Designing an antibody Fv against a WGR domain-containing protein

Target, a WGR domain-containing protein: MTSRMIGDFRVRCSVAQEDEQGYRVQIWTRRVGGTAPEKCWTVPGQAPFSSLHEAEQESRQLFQGINGVRFNGEPEFAHASA

Starting Fv, with its heavy chain (HC) and light chain (LC) each numbered sequentially: VH: QITLKESGPTLVKPTQTLTLTCTVSGFSVSDVAVNWIRQPPGKALEWLGVILVSDRKYYNAAFMSRLTITKDNSKNQVVLTMNNMDPVDTATYYCARDDTESSGNIIDYWGQGTLVTVSS VL: DIQMTQSPSSLSASVGDRVTITCKASQDVRNDLAWYQQKPGKAPKLLIYDATNRHTGVPDRFSGSGYGTDFTFTISSLQPEDIATYFCQQYNDVPLTFGQGTKLEIK

The predicted pose of the binder on its target:
Amino acid sequence: MTSRMIGDFRVRCSVAQEDEQGYRVQIWTRRVGGTAPEKCWTVPGQAPFSSLHEAEQESRQLFQGINGVRFNGEPEFAHASA
Amino acid sequence: QITLKESGPTLVKPTQTLTLTCTVSGFSVSDVAVNWIRQPPGKALEWLGVILVSDRKYYNAAFMSRLTITKDNSKNQVVLTMNNMDPVDTATYYCARDDTESSGNIIDYWGQGTLVTVSS
Amino acid sequence: DIQMTQSPSSLSASVGDRVTITCKASQDVRNDLAWYQQKPGKAPKLLIYDATNRHTGVPDRFSGSGYGTDFTFTISSLQPEDIATYFCQQYNDVPLTFGQGTKLEIK
Repeated sequence: MTSRMIGDFRVRCSVAQEDEQGYRVQIWTRRVGGTAPEKCWTVPGQAPFSSLHEAEQESRQLFQGINGVRFNGEPEFAHASA
Repeated sequence: QITLKESGPTLVKPTQTLTLTCTVSGFSVSDVAVNWIRQPPGKALEWLGVILVSDRKYYNAAFMSRLTITKDNSKNQVVLTMNNMDPVDTATYYCARDDTESSGNIIDYWGQGTLVTVSS
Repeated sequence: DIQMTQSPSSLSASVGDRVTITCKASQDVRNDLAWYQQKPGKAPKLLIYDATNRHTGVPDRFSGSGYGTDFTFTISSLQPEDIATYFCQQYNDVPLTFGQGTKLEIK
């Protein structure tokens, strides 16, 4: 439901149920303008959550941690410089 | 029918500025991103840059210092300006639009191209 | 910049043959990979996007596969009208970059 603008993209996070295996956080990015559909991204290496509540908490934290979007729509997260 | 057409000079002298205009129909430049790409004779295609719906621009760093892309939504046109032309810039120049049916950045329609020769 | 290296640079095949062209990216481009057909004096035409998806109106004999750095384009049964240059293009990051092309001829 919550979305925000980052550069030329509108970004939102959601929780999807993966059959009986649990819940996965998804990040959706869409370039503003035209009719281009959203692109779906998952967090690399993140296992599904067994609890909807835990997945929703992670979704909110992930959403707040997005500080950029790459040219191809891939979300970027804030982290300390290497 | 979606079309893009490049127009402008076909012969330019070294050091001069090239200006090419892409005139489109079947879609609006206010709704779709437009790219400029060139192909030197016998060589690979080189992406020059893109102007997005929001007017944000990305340029190939190799050309950034002398390249400007602008658009005029009311005329449905995109303009390429390239300063300080050199014989190595001889190429066929294309404008091309991004796809509207996928999640972006895919070029689906190209203009016919215009050959620009840079020589004394 | 992401370099796209295409093999072979040219090939000659008979009508009905299976044709395979490869494209290698210098770094991971995920599935942000397209294949184009360009006939002499004509604009390029998009055939395959996202590495595997045929663009609207593209015949079934054209297909793509791969993910990451290694990609393959296949014509399952070559037709006379398939004489063209074929090239790949990555759109994972700027600058967008293209393979040098493969010129396909009918022998």

All structures and effects on binding here are computed, so they are plausible estimates rather than measurements.

Step 1. What happens with phenylalanine in place of HC Leu52, in CDR-H2?

Prediction: Computed binding goes up, and HC Phe52 enters the parent sequence, the design on which further edits are made. Leucine lies against target Asp8 and Arg31, whereas phenylalanine lies against target Arg31 and Phe71. A flat aromatic ring probably suits this spot because it can pair with both an arginine's positive charge and another ring.

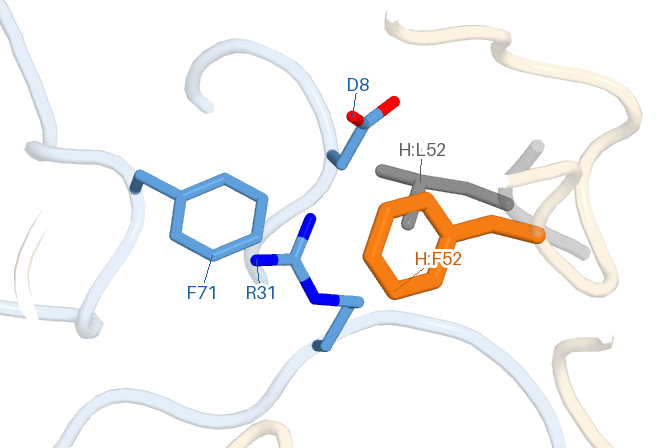
Phenylalanine (orange) in place of HC Leu52 (gray), with target Asp8, Arg31 and Phe71 (blue). Here and below, any dashes link polar atoms that lie close in one sampled model; the description keeps to bonds found in a majority of the models.

Step 2. How does the design fare with asparagine in place of HC Tyr58, in CDR-H2, and tryptophan in place of HC Asn105, in CDR-H3?

Prediction: Predicted affinity decreases sharply, and neither edit is kept. Both original residues touch target Phe71, and HC Asn105 also hydrogen-bonds to its backbone and to target Arg31. The variant cannot be placed reliably on the target. Losing the tyrosine ring or crowding a small polar site could each be responsible.

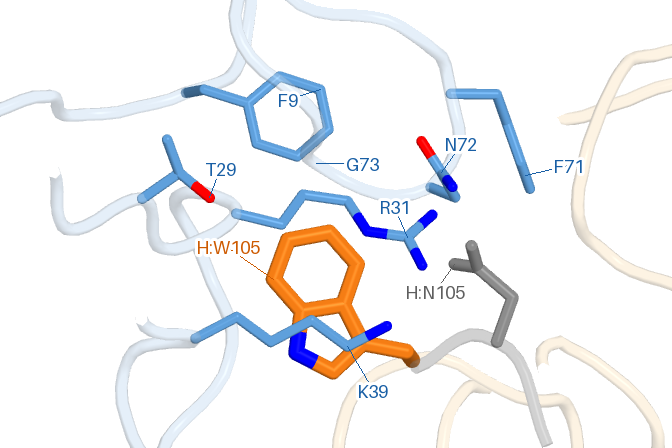
Tryptophan in place of HC Asn105, with target residues including Arg31, Phe71 and Asn72.

Step 3. What follows from glutamate in place of HC Phe52, together with threonine in place of HC Ser103 in CDR-H3?

Prediction: Computed binding goes down, so the parent sequence stands. Glutamate forms a salt bridge with target Arg31, but it gives up the contact with target Phe71 and brings a negative charge close to target Asp8. Threonine touches target Lys39 just as serine does. That makes glutamate the likelier cause, although this step does not separate the two.

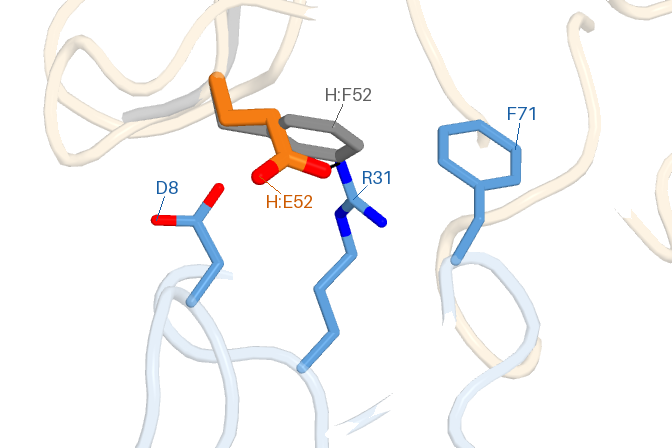
Glutamate in place of HC Phe52 near target Asp8, Arg31 and Phe71, with the earlier binder overlaid on the new pose.

Step 4. What does aspartate in place of HC Phe52 do on its own?

Prediction: There is a large decrease in predicted affinity, and phenylalanine stays. The ring that meets target Arg31 and Phe71 is gone, and no trustworthy arrangement of the complex emerges. Being shorter than glutamate, aspartate may reach the arginine less easily while still being repelled by target Asp8.

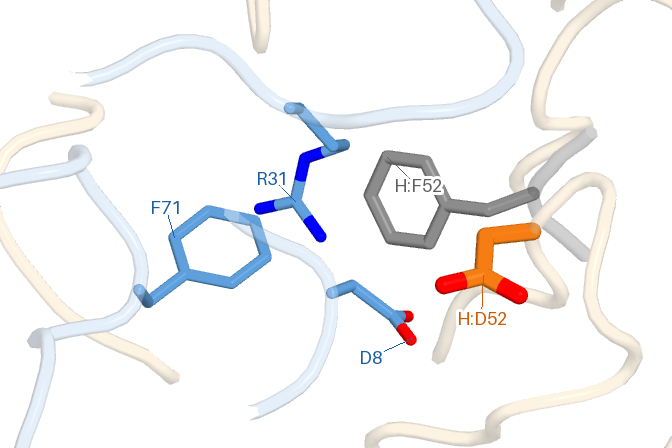
Aspartate in place of HC Phe52, with target Asp8, Arg31 and Phe71.

Step 5. What is the effect of tryptophan in place of HC Ser103?

Prediction: Computed binding goes down, and the edit is dropped. Serine touches only target Lys39, while tryptophan also spreads across target Phe9, Asn72 and Gly73. The added contacts do not explain the decline, though a bulky ring may be awkward to accommodate beside these largely polar groups.

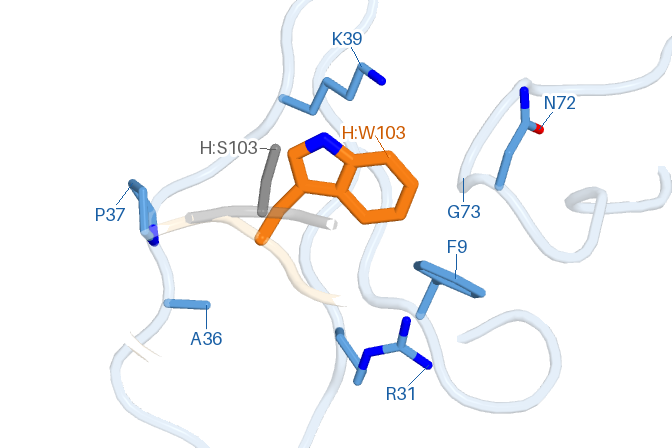
Tryptophan in place of HC Ser103, with target residues including Phe9, Lys39, Asn72 and Gly73.

Step 6. What happens with glutamine in place of LC Asp32, in CDR-L1?

Prediction: Predicted affinity decreases steeply, so aspartate remains. It makes a salt bridge with target Lys39 and a hydrogen bond to target Asn72. Glutamine can form hydrogen bonds but has no charge to offer the lysine. The variant's position on the target is uncertain, so the lost charge pair is an inferred cause.

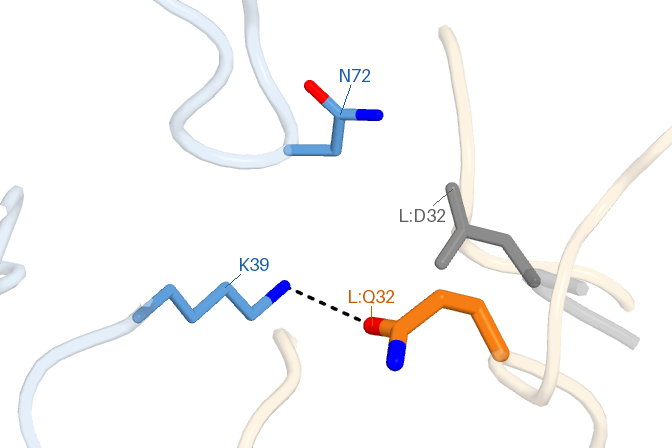
Glutamine in place of LC Asp32, with target Lys39 and Asn72.

Step 7. How do glutamate in place of HC Phe52, asparagine in place of HC Asp99 and proline in place of HC Thr100 act together?

Prediction: Computed binding goes down, and none is carried forward. Glutamate again pairs with target Arg31, sits near the like charge of Asp8 and loses Phe71. In CDR-H3, HC position 99 has no lasting target contact with either side chain, while proline extends the backbone hydrogen bonding at HC position 100 from target Thr35 to Ala36 as well. HC Asn105 loses its bond to the backbone of target Phe71. Harm from glutamate would fit the earlier steps, but it is not isolated here.

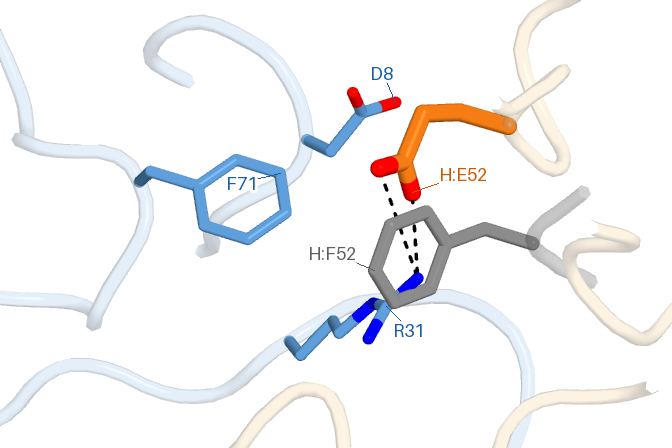
Glutamate in place of HC Phe52, with target Asp8, Arg31 and Phe71.

Step 8. What comes of proline in place of HC Thr100, asparagine in place of HC Ser103 and, in CDR-L3, glycine in place of LC Tyr91?

Prediction: Predicted affinity increases, and all three edits join the parent sequence. HC Pro100 bonds backbone to backbone with target Thr35 and Ala36, where threonine bonds only to Thr35. HC Asn103 keeps serine's contact with target Lys39, adds a backbone hydrogen bond to it, touches Ala36 and bonds to the backbone of Pro37. LC Tyr91 merely grazes target Phe71 and Asn72, and glycine grazes just Phe71.

Elsewhere, LC Asn92 gains a hydrogen bond to target Asn72. However, HC Val53 leaves target Gly33, HC Asn105 loses its bond to the target Phe71 backbone, and LC Arg30 loses its salt bridge with target Glu74. A closer match between CDR-H3 and the target loop's backbone may outweigh these losses, but no single edit can take the credit.

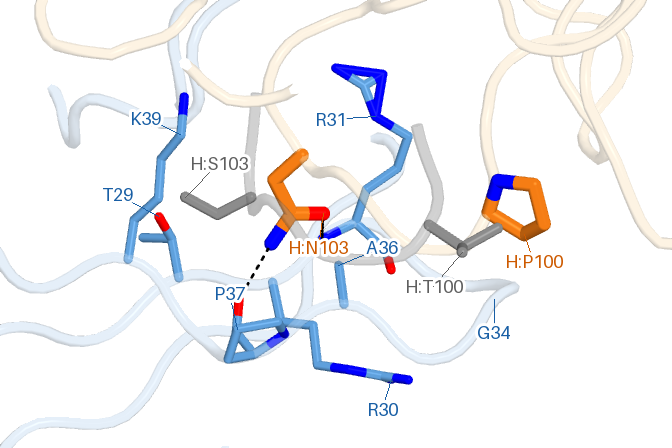
Asparagine in place of HC Ser103 and proline in place of HC Thr100, with target residues including Gly34, Ala36, Pro37 and Lys39.

Step 9. What does alanine in place of HC Phe52 do?

Prediction: Computed binding goes down, leaving the parent sequence unchanged. Alanine only brushes target Asp8 and cannot reach Arg31 and Phe71 as the ring does. HC Asn105 regains its bond to the target Phe71 backbone, apparently without making up the difference. Since alanine is uncharged, this suggests that the ring's packing matters in itself.

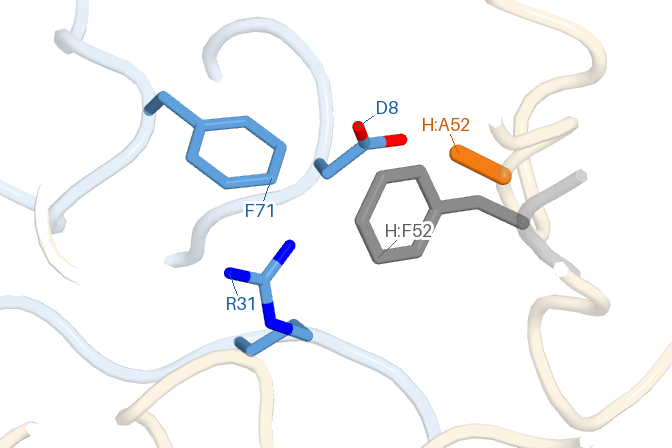
Alanine in place of HC Phe52, with target Asp8, Arg31 and Phe71.

Step 10. What is the result of histidine in place of HC Pro100, tryptophan in place of LC Arg30 and tyrosine in place of LC Val94?

Prediction: Predicted affinity decreases greatly, and the edits are discarded. In the parent sequence, the proline bonds with the backbone of target Thr35 and Ala36, the CDR-L1 arginine rests on target Trp41, and the CDR-L3 valine meets target Phe71. The variant yields no dependable pose. The new aromatic side chains may crowd the interface, but their individual effects are unknown.

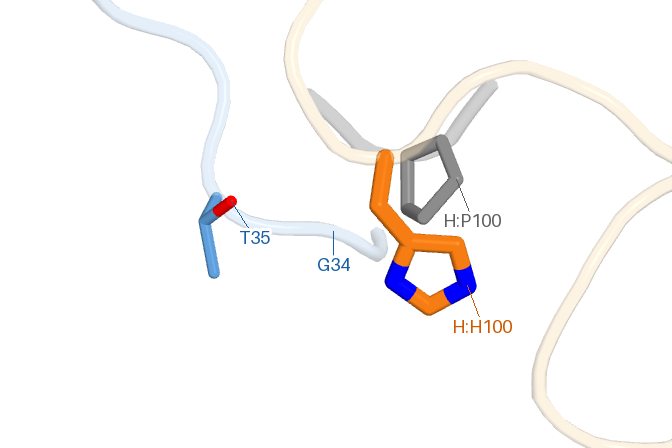
Histidine in place of HC Pro100 near target Gly34 and Thr35, with the variant overlaid on the earlier design's pose.

Step 11. How does the design respond to glutamine in place of HC Val32, in CDR-H1, and alanine in place of HC Ile106, in CDR-H3?

Prediction: Computed binding goes up, and both edits pass into the parent sequence. Valine has no consistent target contact, whereas the longer, polar glutamine hydrogen-bonds to the backbone of target Gly34. Neither residue at HC position 106 steadily touches the target, and HC Asn103 loses its contact with target Ala36. The new bond is a plausible cause, though alanine could help indirectly by changing how CDR-H3 sits.

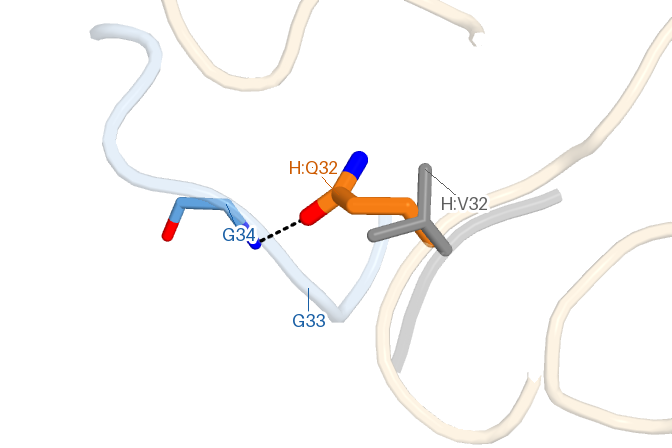
Glutamine in place of HC Val32, with target Gly33 and Gly34.

Step 12. What happens with alanine in place of HC Ser54, in CDR-H2, and isoleucine in place of LC Leu96, in CDR-L3?

Prediction: The pair decreases predicted affinity and is not kept. Alanine lacks the hydroxyl that bonds to target Asp8, and the salt bridge from HC Arg56 to that aspartate also disappears. Isoleucine, like leucine, touches target Phe71. LC Arg30 loses its bond to the target Cys40 backbone, while gains elsewhere include a bond from HC Asn105 to target Arg31. The loss of partners for target Asp8 is a likely but unproven explanation.

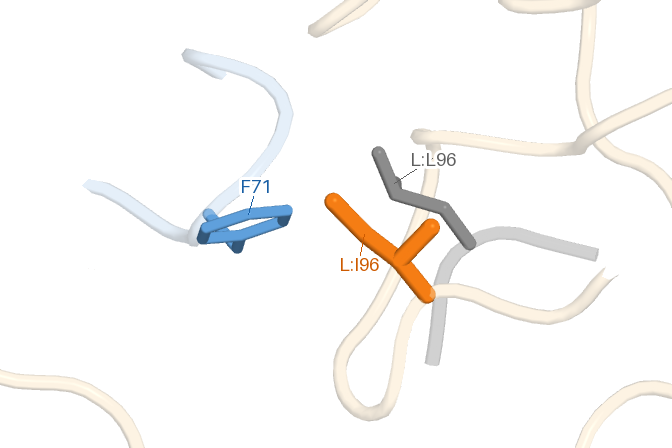
Isoleucine in place of LC Leu96, with target Phe71.

Step 13. What is the effect of isoleucine in place of HC Val53, in CDR-H2?

Prediction: Computed binding is about the same, and the parent sequence keeps valine. At this stage valine makes no sustained contact with the target, while the slightly longer isoleucine reaches target Val32. This small hydrophobic contact seems to add little.

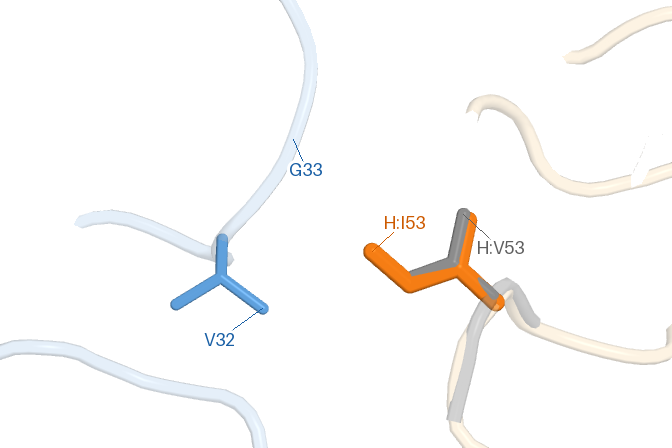
Isoleucine in place of HC Val53, with target Val32 and Gly33.

Step 14. What follows from isoleucine in place of HC Gln32 and glutamate in place of HC Phe52?

Prediction: Predicted affinity decreases, so both edits are set aside. Isoleucine cannot make glutamine's hydrogen bond to target Gly34 and only skims Gly33. Glutamate once more trades contact with target Phe71 for a salt bridge to Arg31, close to the negative Asp8. HC Arg56 loses its hold on that aspartate, although HC Asn105 gains a bond to target Arg31. Either edit could contribute to the decline.

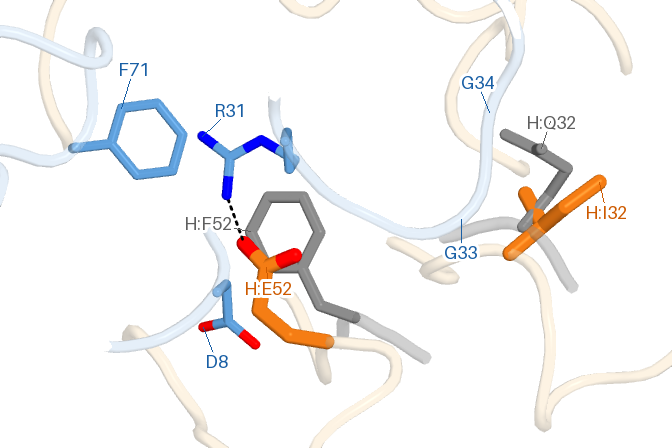
Glutamate in place of HC Phe52 and isoleucine in place of HC Gln32, with target Asp8, Arg31, Gly33, Gly34 and Phe71.

Step 15. What does glutamine in place of LC Asp32 do in the current parent sequence?

Prediction: Computed binding goes down a long way, and aspartate is retained. Its salt bridge with target Lys39 gives way to a glancing contact. Other interactions shift too: HC Asp98 gains a salt bridge with target Arg31, for instance, while HC Arg56 loses its bridge with target Asp8. Together with step 6, this points to a need for negative charge opposite the lysine.

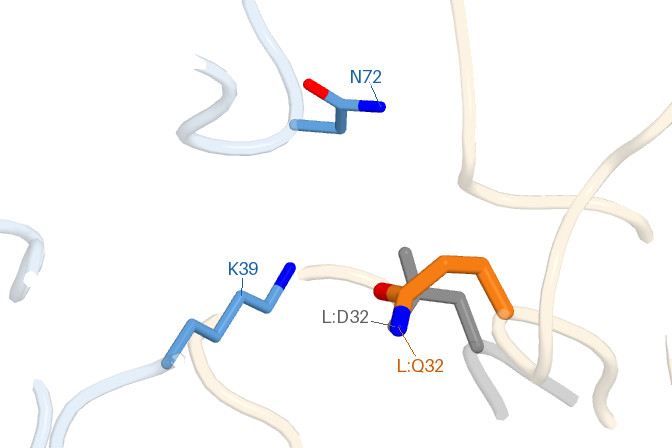
Glutamine in place of LC Asp32, with target Lys39 and Asn72.

Step 16. How does the design fare with tyrosine in place of HC Phe52?

Prediction: Predicted affinity is essentially unchanged, and phenylalanine stays. Tyrosine preserves the packing against target Arg31 and Phe71 and adds a hydrogen bond to the arginine. The ring common to both residues appears to supply the benefit, with little extra from the hydroxyl.

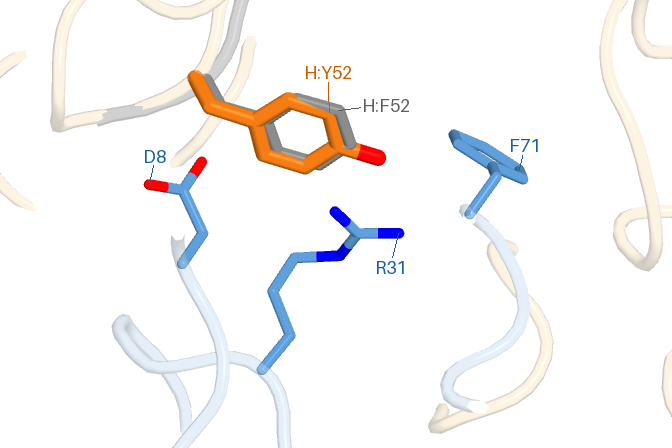
Tyrosine in place of HC Phe52, with target Asp8, Arg31 and Phe71.

The best design overall is the parent sequence from step 11: VH: QITLKESGPTLVKPTQTLTLTCTVSGFSVSDQAVNWIRQPPGKALEWLGVIFVSDRKYYNAAFMSRLTITKDNSKNQVVLTMNNMDPVDTATYYCARDDPESNGNAIDYWGQGTLVTVSS VL: DIQMTQSPSSLSASVGDRVTITCKASQDVRNDLAWYQQKPGKAPKLLIYDATNRHTGVPDRFSGSGYGTDFTFTISSLQPEDIATYFCQQGNDVPLTFGQGTKLEIK

It differs from the start by HC Gln32, Phe52, Pro100, Asn103 and Ala106, and LC Gly91. Its computed binding is far above that of the starting Fv, and its interface is modelled with confidence.

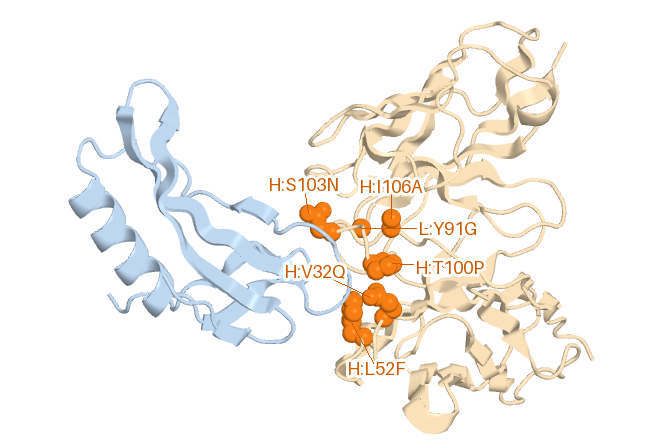
The whole final complex, with the target in pale blue, the binder in pale orange and the side chains that differ from the start as orange spheres.

What the predictions favor most clearly is an aromatic ring at HC position 52, against target Arg31 and Phe71, and a negative aspartate at LC position 32, opposite target Lys39. Single edits support both. Combined edits suggest that the target loop from Gly34 to Lys39 is best met through hydrogen bonds to its backbone, using the amide side chains of HC Gln32 and Asn103 and the main chain of HC Pro100.

The favored design also surrounds target Phe71 with HC Tyr58, HC Asn105 and the hydrophobic LC Val94 and Leu96. It gives target Asp8 a hydroxyl and a positive charge through HC Ser54 and Arg56, and sets LC Asp93 against target Arg70, LC Asn92 against target Asn72 and LC Arg30 against target Cys40 and Trp41. None of these binder positions is tested alone.

The predictions disfavor an acidic or very small residue at HC position 52, neutral glutamine at LC position 32 and tryptophan at HC position 103. With less certainty, they also argue against crowding the interface with several new rings or stripping target Asp8 or Phe71 of their partners.